# Substitutions in a nanobody against a muconolactone isomerase domain-containing protein

The target was a muconolactone isomerase domain-containing protein from Actinomycetes.

Target sequence: MPTFMVIATFDPETDLPQMKSVIAEEVAQVKVLQGEGRLTSLHISSARGTVFLGILAEDAAEAQATVQTLPMAKWWAIDVYPTDQPPA

Starting nanobody, numbered sequentially along its chain: EVQLQASGGGLVQAGGSLRLSCAASGSTFSVIAMAWYRQSPGKERELVAKSIFGRIRSADSVKGRFTISNDAAKNTVDLQMNSLKPEDTAVYYCNAYFMYADPRRFEIIDVWGQGTQVTVSS

Predicted starting complex, target first:
């Protein structure tokens, strides 16, 4: 099953009070995706409003749908990159 | 233990300029947003200008006259106010959102500074 790199960029119109109010739900959903093996890596460039997610999925549409289960995704522009593993 | 210090207010004649400064202290946070609000007597607190994820927005009432800028080396957000009008008279407040740099814990806090009075005489 391939790995996708998903780059999620926060909208400059993000409602920060509302975003703060969903943090507990966001953390819970991140843990669900990690426990299912679907979220393989997570990195945040907070000052740049950018989230980098490694997603294990069948295709790009599933990778995007997986990221969109996160409550904060309503404020994201989502770009999905298929990735290749270099030969061993 | 993140604190905000606002400064730079005062009395100025219409058409004049002032520069407000908001300085954040603390070393374990990333600043994701900083904003200036104002509150005139008898009115609700309103957004004047903000920087969010490094992007700048201003309220229509001050667009073209007020400029917000970040100084990452000093952890400050400044509000440059030009072409001041009597209706700009208000207490100005800075607000910031910080994120803890902990990859296994996602936590955001917001902090308000003390207000600084700006008075514009005609």
């Amino acid at each position: 099953m391939p790995t996708f790199m998903v780059i999620a960029t926060f909208d400059p119109e993000t409602d920060l009070p509302q975003m703060k109010s969903v943090i507990a739900e966001e953390v819970a959903q991140v843990k669900v995706l990690q426990g299912e093996g679907r979220l393989t890596s997570l990195h945040i460039s907070s000052a740049r409003g950018t989230v980098f997610l490694g997603i294990l999925a069948e295709d790009a549409a599933e990778a995007q749908a997986t990221v969109q289960t996160l409550p904060m995704a309503k404020w994201w522009a989502i770009d999905v990159y298929p990735t290749d593993q270099p030969p061993a | 233990e993140v604190q905000l210090q606002a400064s730079g207010g005062g009395l100025v004649q219409a058409g004049g300029s002032l520069r407000l400064s908001c300085a954040a202290s603390g070393s374990t946070f990333s600043v994701i947003a900083m904003a200036w609000y104002r509150q005139s007597p008898g009115k609700e607190r309103e957004l004047v200008a903000k920087s969010i994820f490094g992007r700048i927005r201003s309220a229509d009432s001050v667009k073209g006259r007020f400029t917000i800028s970040n100084d990452a080396a000093k952890n400050t957000v400044d509000l440059q106010m030009n072409s001041l009008k009597p209706e700009d008279t208000a207490v100005y407040y800075c607000n910031a959102y910080f994120m803890y740099a902990d990859p296994r814990r996602f936590e955001i806090i917001d902090v308000w500074g003390q207000g600084t009075q700006v008075t514009v005489s005609s």

All structures and binding effects described here were computed, not measured.

## Phe53Leu + Phe106Arg + Ile109Lys

Predicted binding was greatly reduced relative to the starting design, which remained the parent sequence. Binder Phe53 in CDR2 had rested against target Phe10, Leu16, Arg48 and Gly49. In CDR3, Phe106 had covered target Ile23 and Ile44, while Ile109 grazed target Lys20. The mutant could not be placed reliably, perhaps because both aromatic rings had been removed from largely nonpolar contacts.

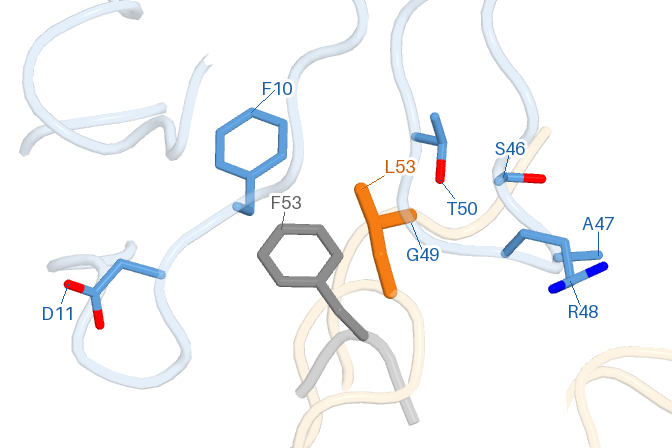
Phe53Leu is shown near target Phe10, Arg48 and Gly49, with the old side chain gray, the new one orange and target residues blue. These views use one predicted model apiece and draw its polar contacts as dashes; the description keeps to bonds found in a majority of the models.

## Ser30Thr + Ile52Gln + Ile108Leu

This mutant came out ahead in the prediction and became the parent sequence. Binder Ile52 had simply leaned on target Pro12 and Leu16. Gln52 kept the Leu16 contact and hydrogen-bonded to the target backbone at Pro12 and Thr14. In CDR1, Thr30 exchanged serine's hydrogen bond to target Ser46 for packing against Ser46 and Ala47, while binder residue 108 moved from target Ile23 to Lys20. Pairing an amide with exposed backbone plausibly helped, although no substitution was tested alone.

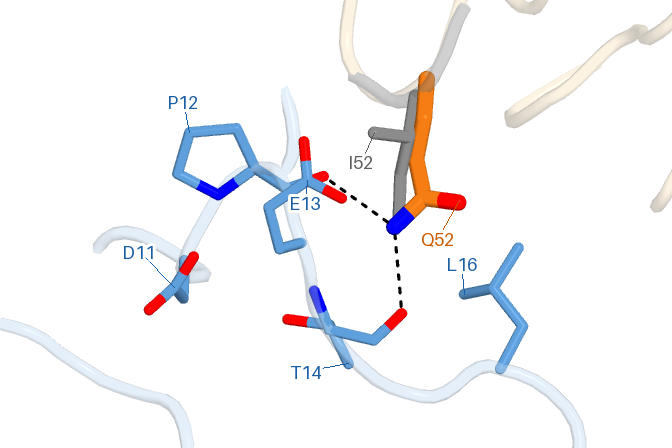
Ile52Gln is shown with target Pro12, Thr14 and Leu16.

## Thr30Ile + Phe53Leu + Gly54Ile + Tyr97Phe

Computed binding went down sharply. Binder Leu53 reached target Pro12 and Gly49 but lost the ring's packing against Phe10, Leu16 and Arg48. Binder Ile30 and Phe97 kept their predecessors' partners, and Ile54 found no stable one. Elsewhere, binder Met99 and Phe106 lost target Ser46 and Val27, respectively, and the salt bridge from binder Asp110 to target Lys20 broke.

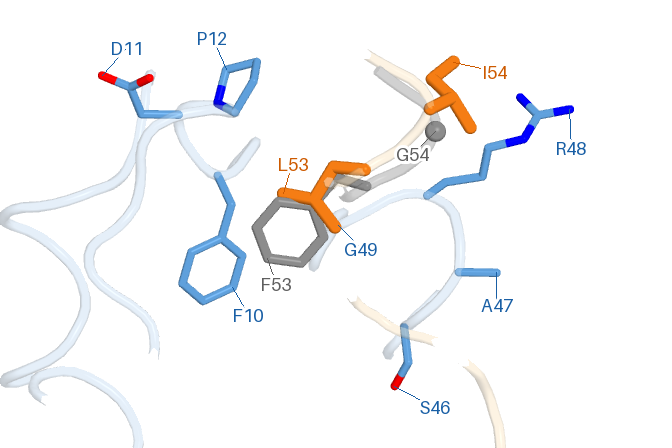
Phe53Leu + Gly54Ile is shown with target Phe10, Pro12, Ala47 and Gly49.

## Thr30Val + Ala33Ile + Leu108Gln

The mutant fell far behind the parent sequence in the prediction. No dependable binding geometry emerged, so the cause was uncertain. Binder Gln108 replaced a leucine that had lain against target Lys20, and a polar amide may have suited that lysine's hydrocarbon stem less well.

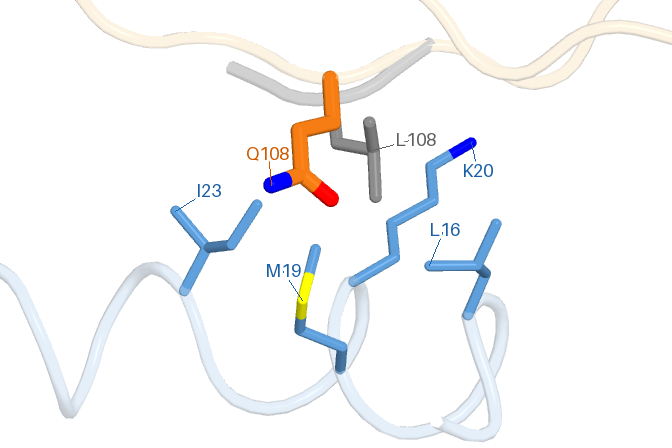
Leu108Gln is overlaid on the parent sequence's pose, near target Met19, Lys20 and Ile23.

## Ile32Leu + Gly54Lys + Tyr97Thr

Together, these substitutions were expected to hurt binding. Binder Lys54 gained packing against target Ala47 and Arg48, but Leu32 lost target Leu16, and the smaller Thr97 lost target Pro17. The bridge between binder Asp110 and target Lys20 also disappeared. These losses apparently outweighed the new contact, which itself brought like charges close together.

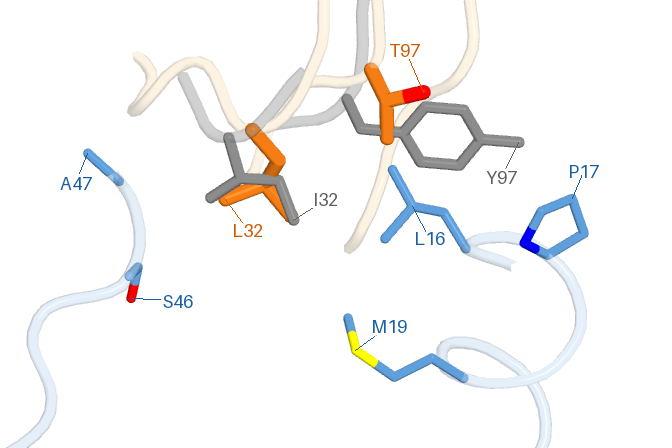
Ile32Leu + Tyr97Thr is shown with target Leu16, Pro17 and Ser46.

## Phe53Tyr + Tyr97Leu + Phe106Val

This combination underperformed badly in silico. Without a trustworthy complex, the new contacts were unknown. In the binder, Val106 may have been too short to span target Ile23, Val27 and Ile44 as phenylalanine had, Leu97 removed a ring from target Leu16 and Pro17, and Tyr53 brought a hydroxyl into largely nonpolar surroundings.

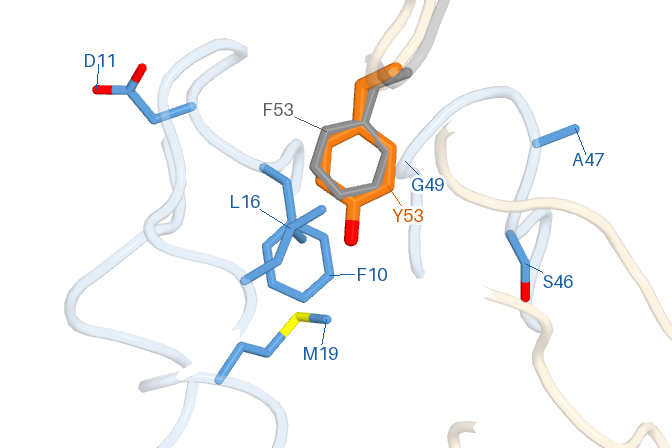
Phe53Tyr is shown with target Phe10, Leu16 and Gly49.

## Val31Met + Ile32Leu + Phe53Leu + Arg57Thr

Predicted binding dropped steeply. Binder Leu53 packed only against target Pro12, Leu32 lost target Leu16, and Met31 made no lasting contact. Binder Thr57 gave up the salt bridge to target Glu13, although binder Arg55 formed one instead. Since that charge still had a partner, lost nonpolar packing seemed the likelier cause.

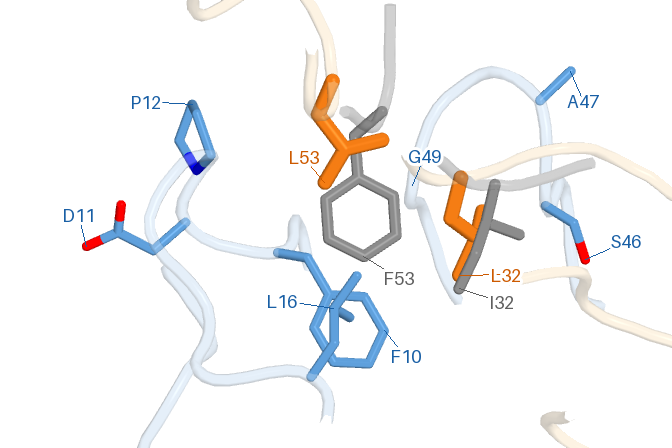
Phe53Leu + Ile32Leu is shown with target Phe10, Pro12, Leu16 and Ser46.

## Thr30Ser + Lys50Arg + Tyr97Arg

Computed binding fell by a wide margin. Binder Arg50 preserved lysine's salt bridge to target Glu13, and Arg97 still lay against target Leu16 and Pro17. However, binder Ser30 only brushed target Ser46, and Asp110 lost its bridge to target Lys20. A charged arginine was probably a poor replacement for a ring over leucine and proline, even with contact maintained.

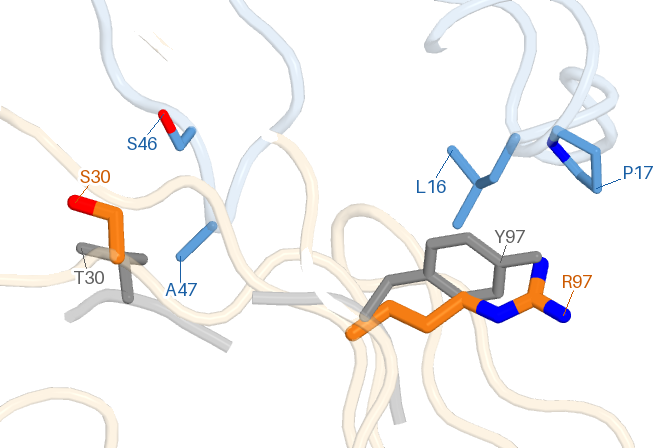
Tyr97Arg + Thr30Ser is shown with target Leu16, Pro17, Ser46 and Ala47.

## Ala33Tyr + Arg55Val + Arg57Lys + Phe106Leu

Predicted binding improved, and all four substitutions entered the parent sequence. Binder Tyr33 packed against target Leu16, which alanine had scarcely reached. Binder Val55 kept the contact with target Pro12, and Gln52 added packing there. There were losses too: binder Leu106 held target Ile23 but not Val27 or Ile44, binder Lys57 merely grazed target Glu13, and binder Phe53 left target Leu16. The new packing may have more than compensated.

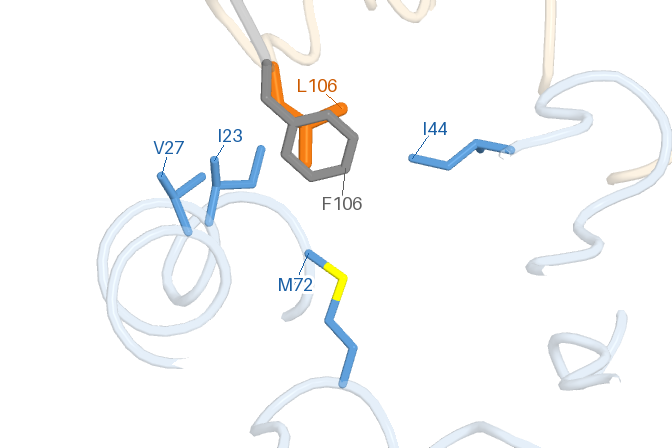
Phe106Leu is shown with target Ile23, Val27 and Ile44.

## Gln52Trp + Val55Gln + Tyr97Ile

Against the new parent sequence, this mutant came out far behind in the prediction. Binder Trp52 touched a broader target surface, including Phe10 and Met19, but replaced the backbone hydrogen bonds at Pro12 and Thr14 with bonding to Asp11. The nanobody shifted: its Thr30 and Ile32 left target Ser46, Gln55 lost target Pro12, and Ile97 met target Lys20 instead of Leu16 and Pro17. The bulky indole may have gained local contacts at the expense of the overall fit.

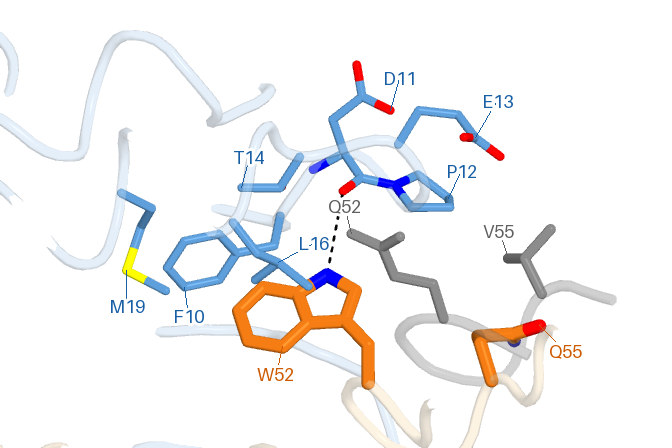
Gln52Trp + Val55Gln is shown with target Asp11, Pro12, Thr14 and Met19.

## Thr30Ser + Val31Thr + Arg104Ser

Predicted binding was essentially unchanged, and the parent sequence was kept. Binder Ser30 sat more loosely on target Ser46 and Ala47, and binder Tyr97 lost target Pro17. Binder position 31 still only skimmed the target, and position 104 had no steady partner before or after, which might explain their apparent tolerance.

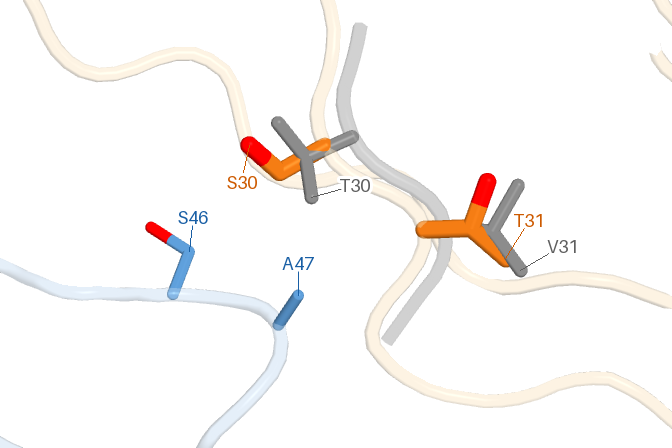
Thr30Ser + Val31Thr is shown with target Ser46 and Ala47.

## Thr30Ile + Gln52Asn + Phe53His + Tyr97Arg

These substitutions were expected to hurt binding severely. The mutant had no reliable placement, leaving only chemical inference. Binder Asn52 may have been too short for glutamine's hydrogen bonds to the target backbone, while His53 and Arg97 made two aromatic packing positions more polar.

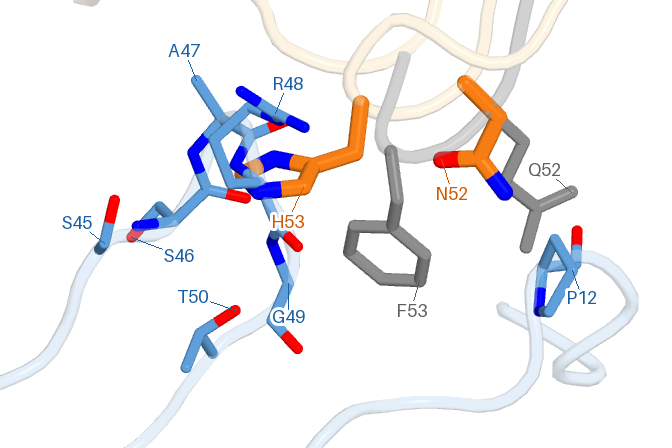
Phe53His + Gln52Asn is overlaid on the parent sequence's pose, near target Pro12, Arg48 and Gly49.

## Thr30Ser + Tyr33Ala + Gly54Met + Leu106Glu

The mutant underperformed in silico. Binder Ala33 hardly reached target Leu16, Ser30 loosened from target Ser46, and Gln52 stopped packing against target Pro12. Binder Glu106 moved from target Ile23 to Val27, putting a charge on a nonpolar side chain. New contacts from binder Met54 to target Arg48 and binder Leu108 to target Met19 apparently did not make up the difference.

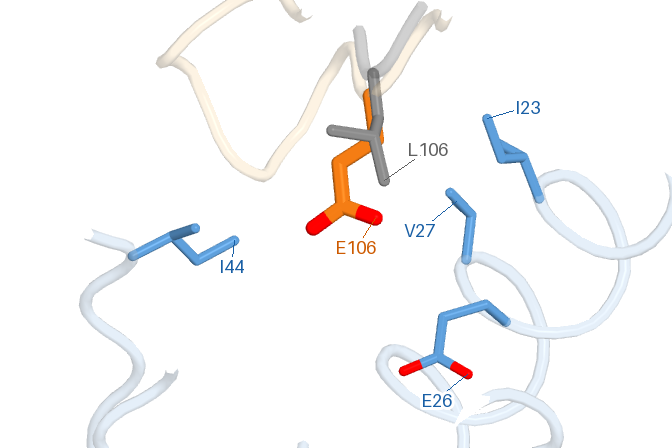
Leu106Glu is shown with target Ile23, Glu26 and Val27.

## Val31Ala + Phe98Leu + Ala101Val

Computed binding went up, and this mutant became the parent sequence. Binder Val101 gained a light touch on target Ile44 and Ser46, Ala31 lost a marginal contact with target Ala47, and binder position 98 had no stable partner either way. Such small contact changes did not explain the gain, though an effect on loop shape was possible.

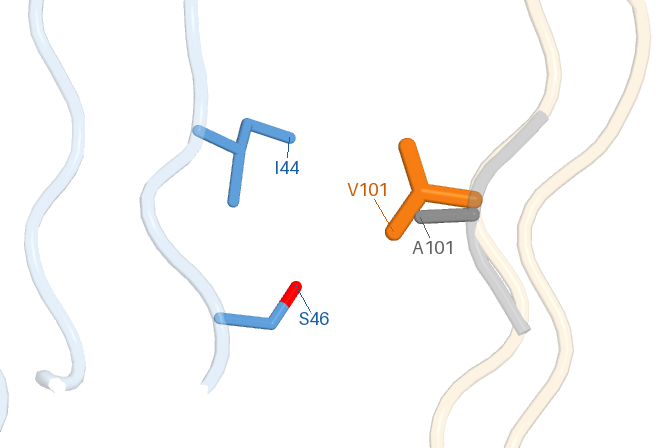
Ala101Val is shown with target Ile44 and Ser46.

## Tyr33Thr + Phe53Leu + Leu106Met

Predicted binding was strongly reduced. Binder Leu53 only skimmed the target, where phenylalanine had packed against Phe10, Leu16, Arg48 and Gly49. Binder Thr33 scarcely met target Leu16, and Lys50 lost its bridge to target Glu13, while Met106 retained target Ile23. Binder Ile32 and Leu108 picked up target Leu16 but seemingly could not replace the missing rings.

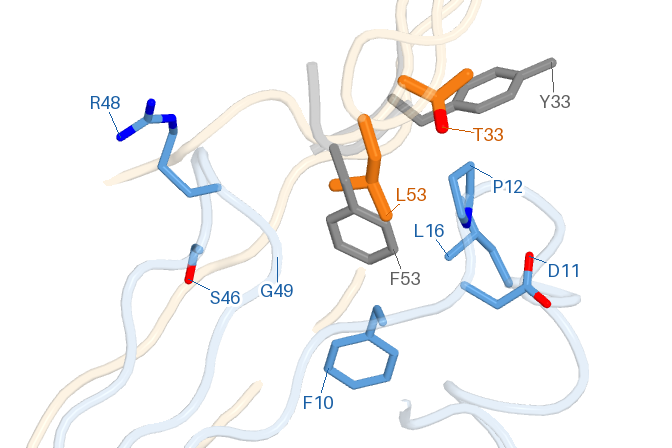
Phe53Leu + Tyr33Thr is shown with target Phe10, Leu16, Arg48 and Gly49.

## Ile32Thr + Tyr33His + Leu106Tyr + Leu108Thr

This mutant trailed the parent sequence by a large margin in the prediction. Every substituted position kept its partners, and binder Tyr106 added target Val27, so the contacts did not account for the result. Each replacement was more polar, however, which may have made it costlier to bury.

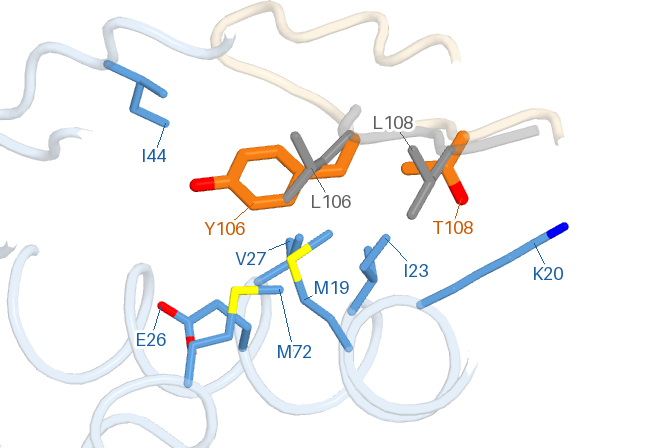
Leu106Tyr + Leu108Thr is shown with target Lys20, Ile23 and Val27.

## The resulting design and what the target wanted

The best design carried Ser30Thr + Val31Ala + Ala33Tyr + Ile52Gln + Arg55Val + Arg57Lys + Phe98Leu + Ala101Val + Phe106Leu + Ile108Leu. Its predicted binding was far better than the starting nanobody's, and its interface was modelled with confidence.

Final sequence: EVQLQASGGGLVQAGGSLRLSCAASGSTFTAIYMAWYRQSPGKERELVAKSQFGVIKSADSVKGRFTISNDAAKNTVDLQMNSLKPEDTAVYYCNAYLMYVDPRRLELIDVWGQGTQVTVSS

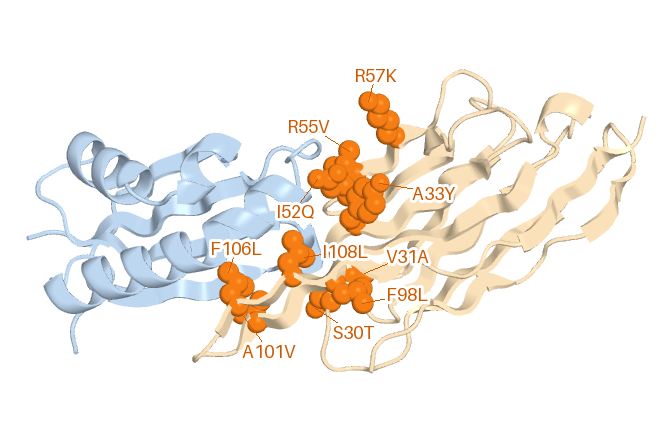
The final complex is shown with the target pale blue, the binder pale orange and side chains that differ from the start as orange spheres.

In the binder's CDR2, the predictions favored phenylalanine at 53 against target Phe10, Leu16, Arg48 and Gly49, and glutamine at 52 to bond with the target backbone at Pro12 and Thr14. Binder Val55 covered target Pro12, and lysines at 50 and 57 both paired with target Glu13 in the final model.

Around this center, the favored design placed its Tyr33 and Tyr97 rings on target Leu16, and its Thr30, Ile32 and Met99 against target Ser46. Nonpolar leucines at binder 106 and 108 met target Ile23 and Lys20, respectively, the latter with a backbone hydrogen bond as well.

The predictions disfavored every mutant that replaced binder Phe53 or Tyr97. They also disfavored combinations that enlarged or shortened Gln52, shrank Tyr33, added bulk at Gly54, or put polar or charged side chains at binder 106 or 108. Because substitutions always came in groups, these were patterns rather than isolated effects. Overall, modelled binding favored keeping the aromatic packing and matching the target's polar groups over simply adding contacts.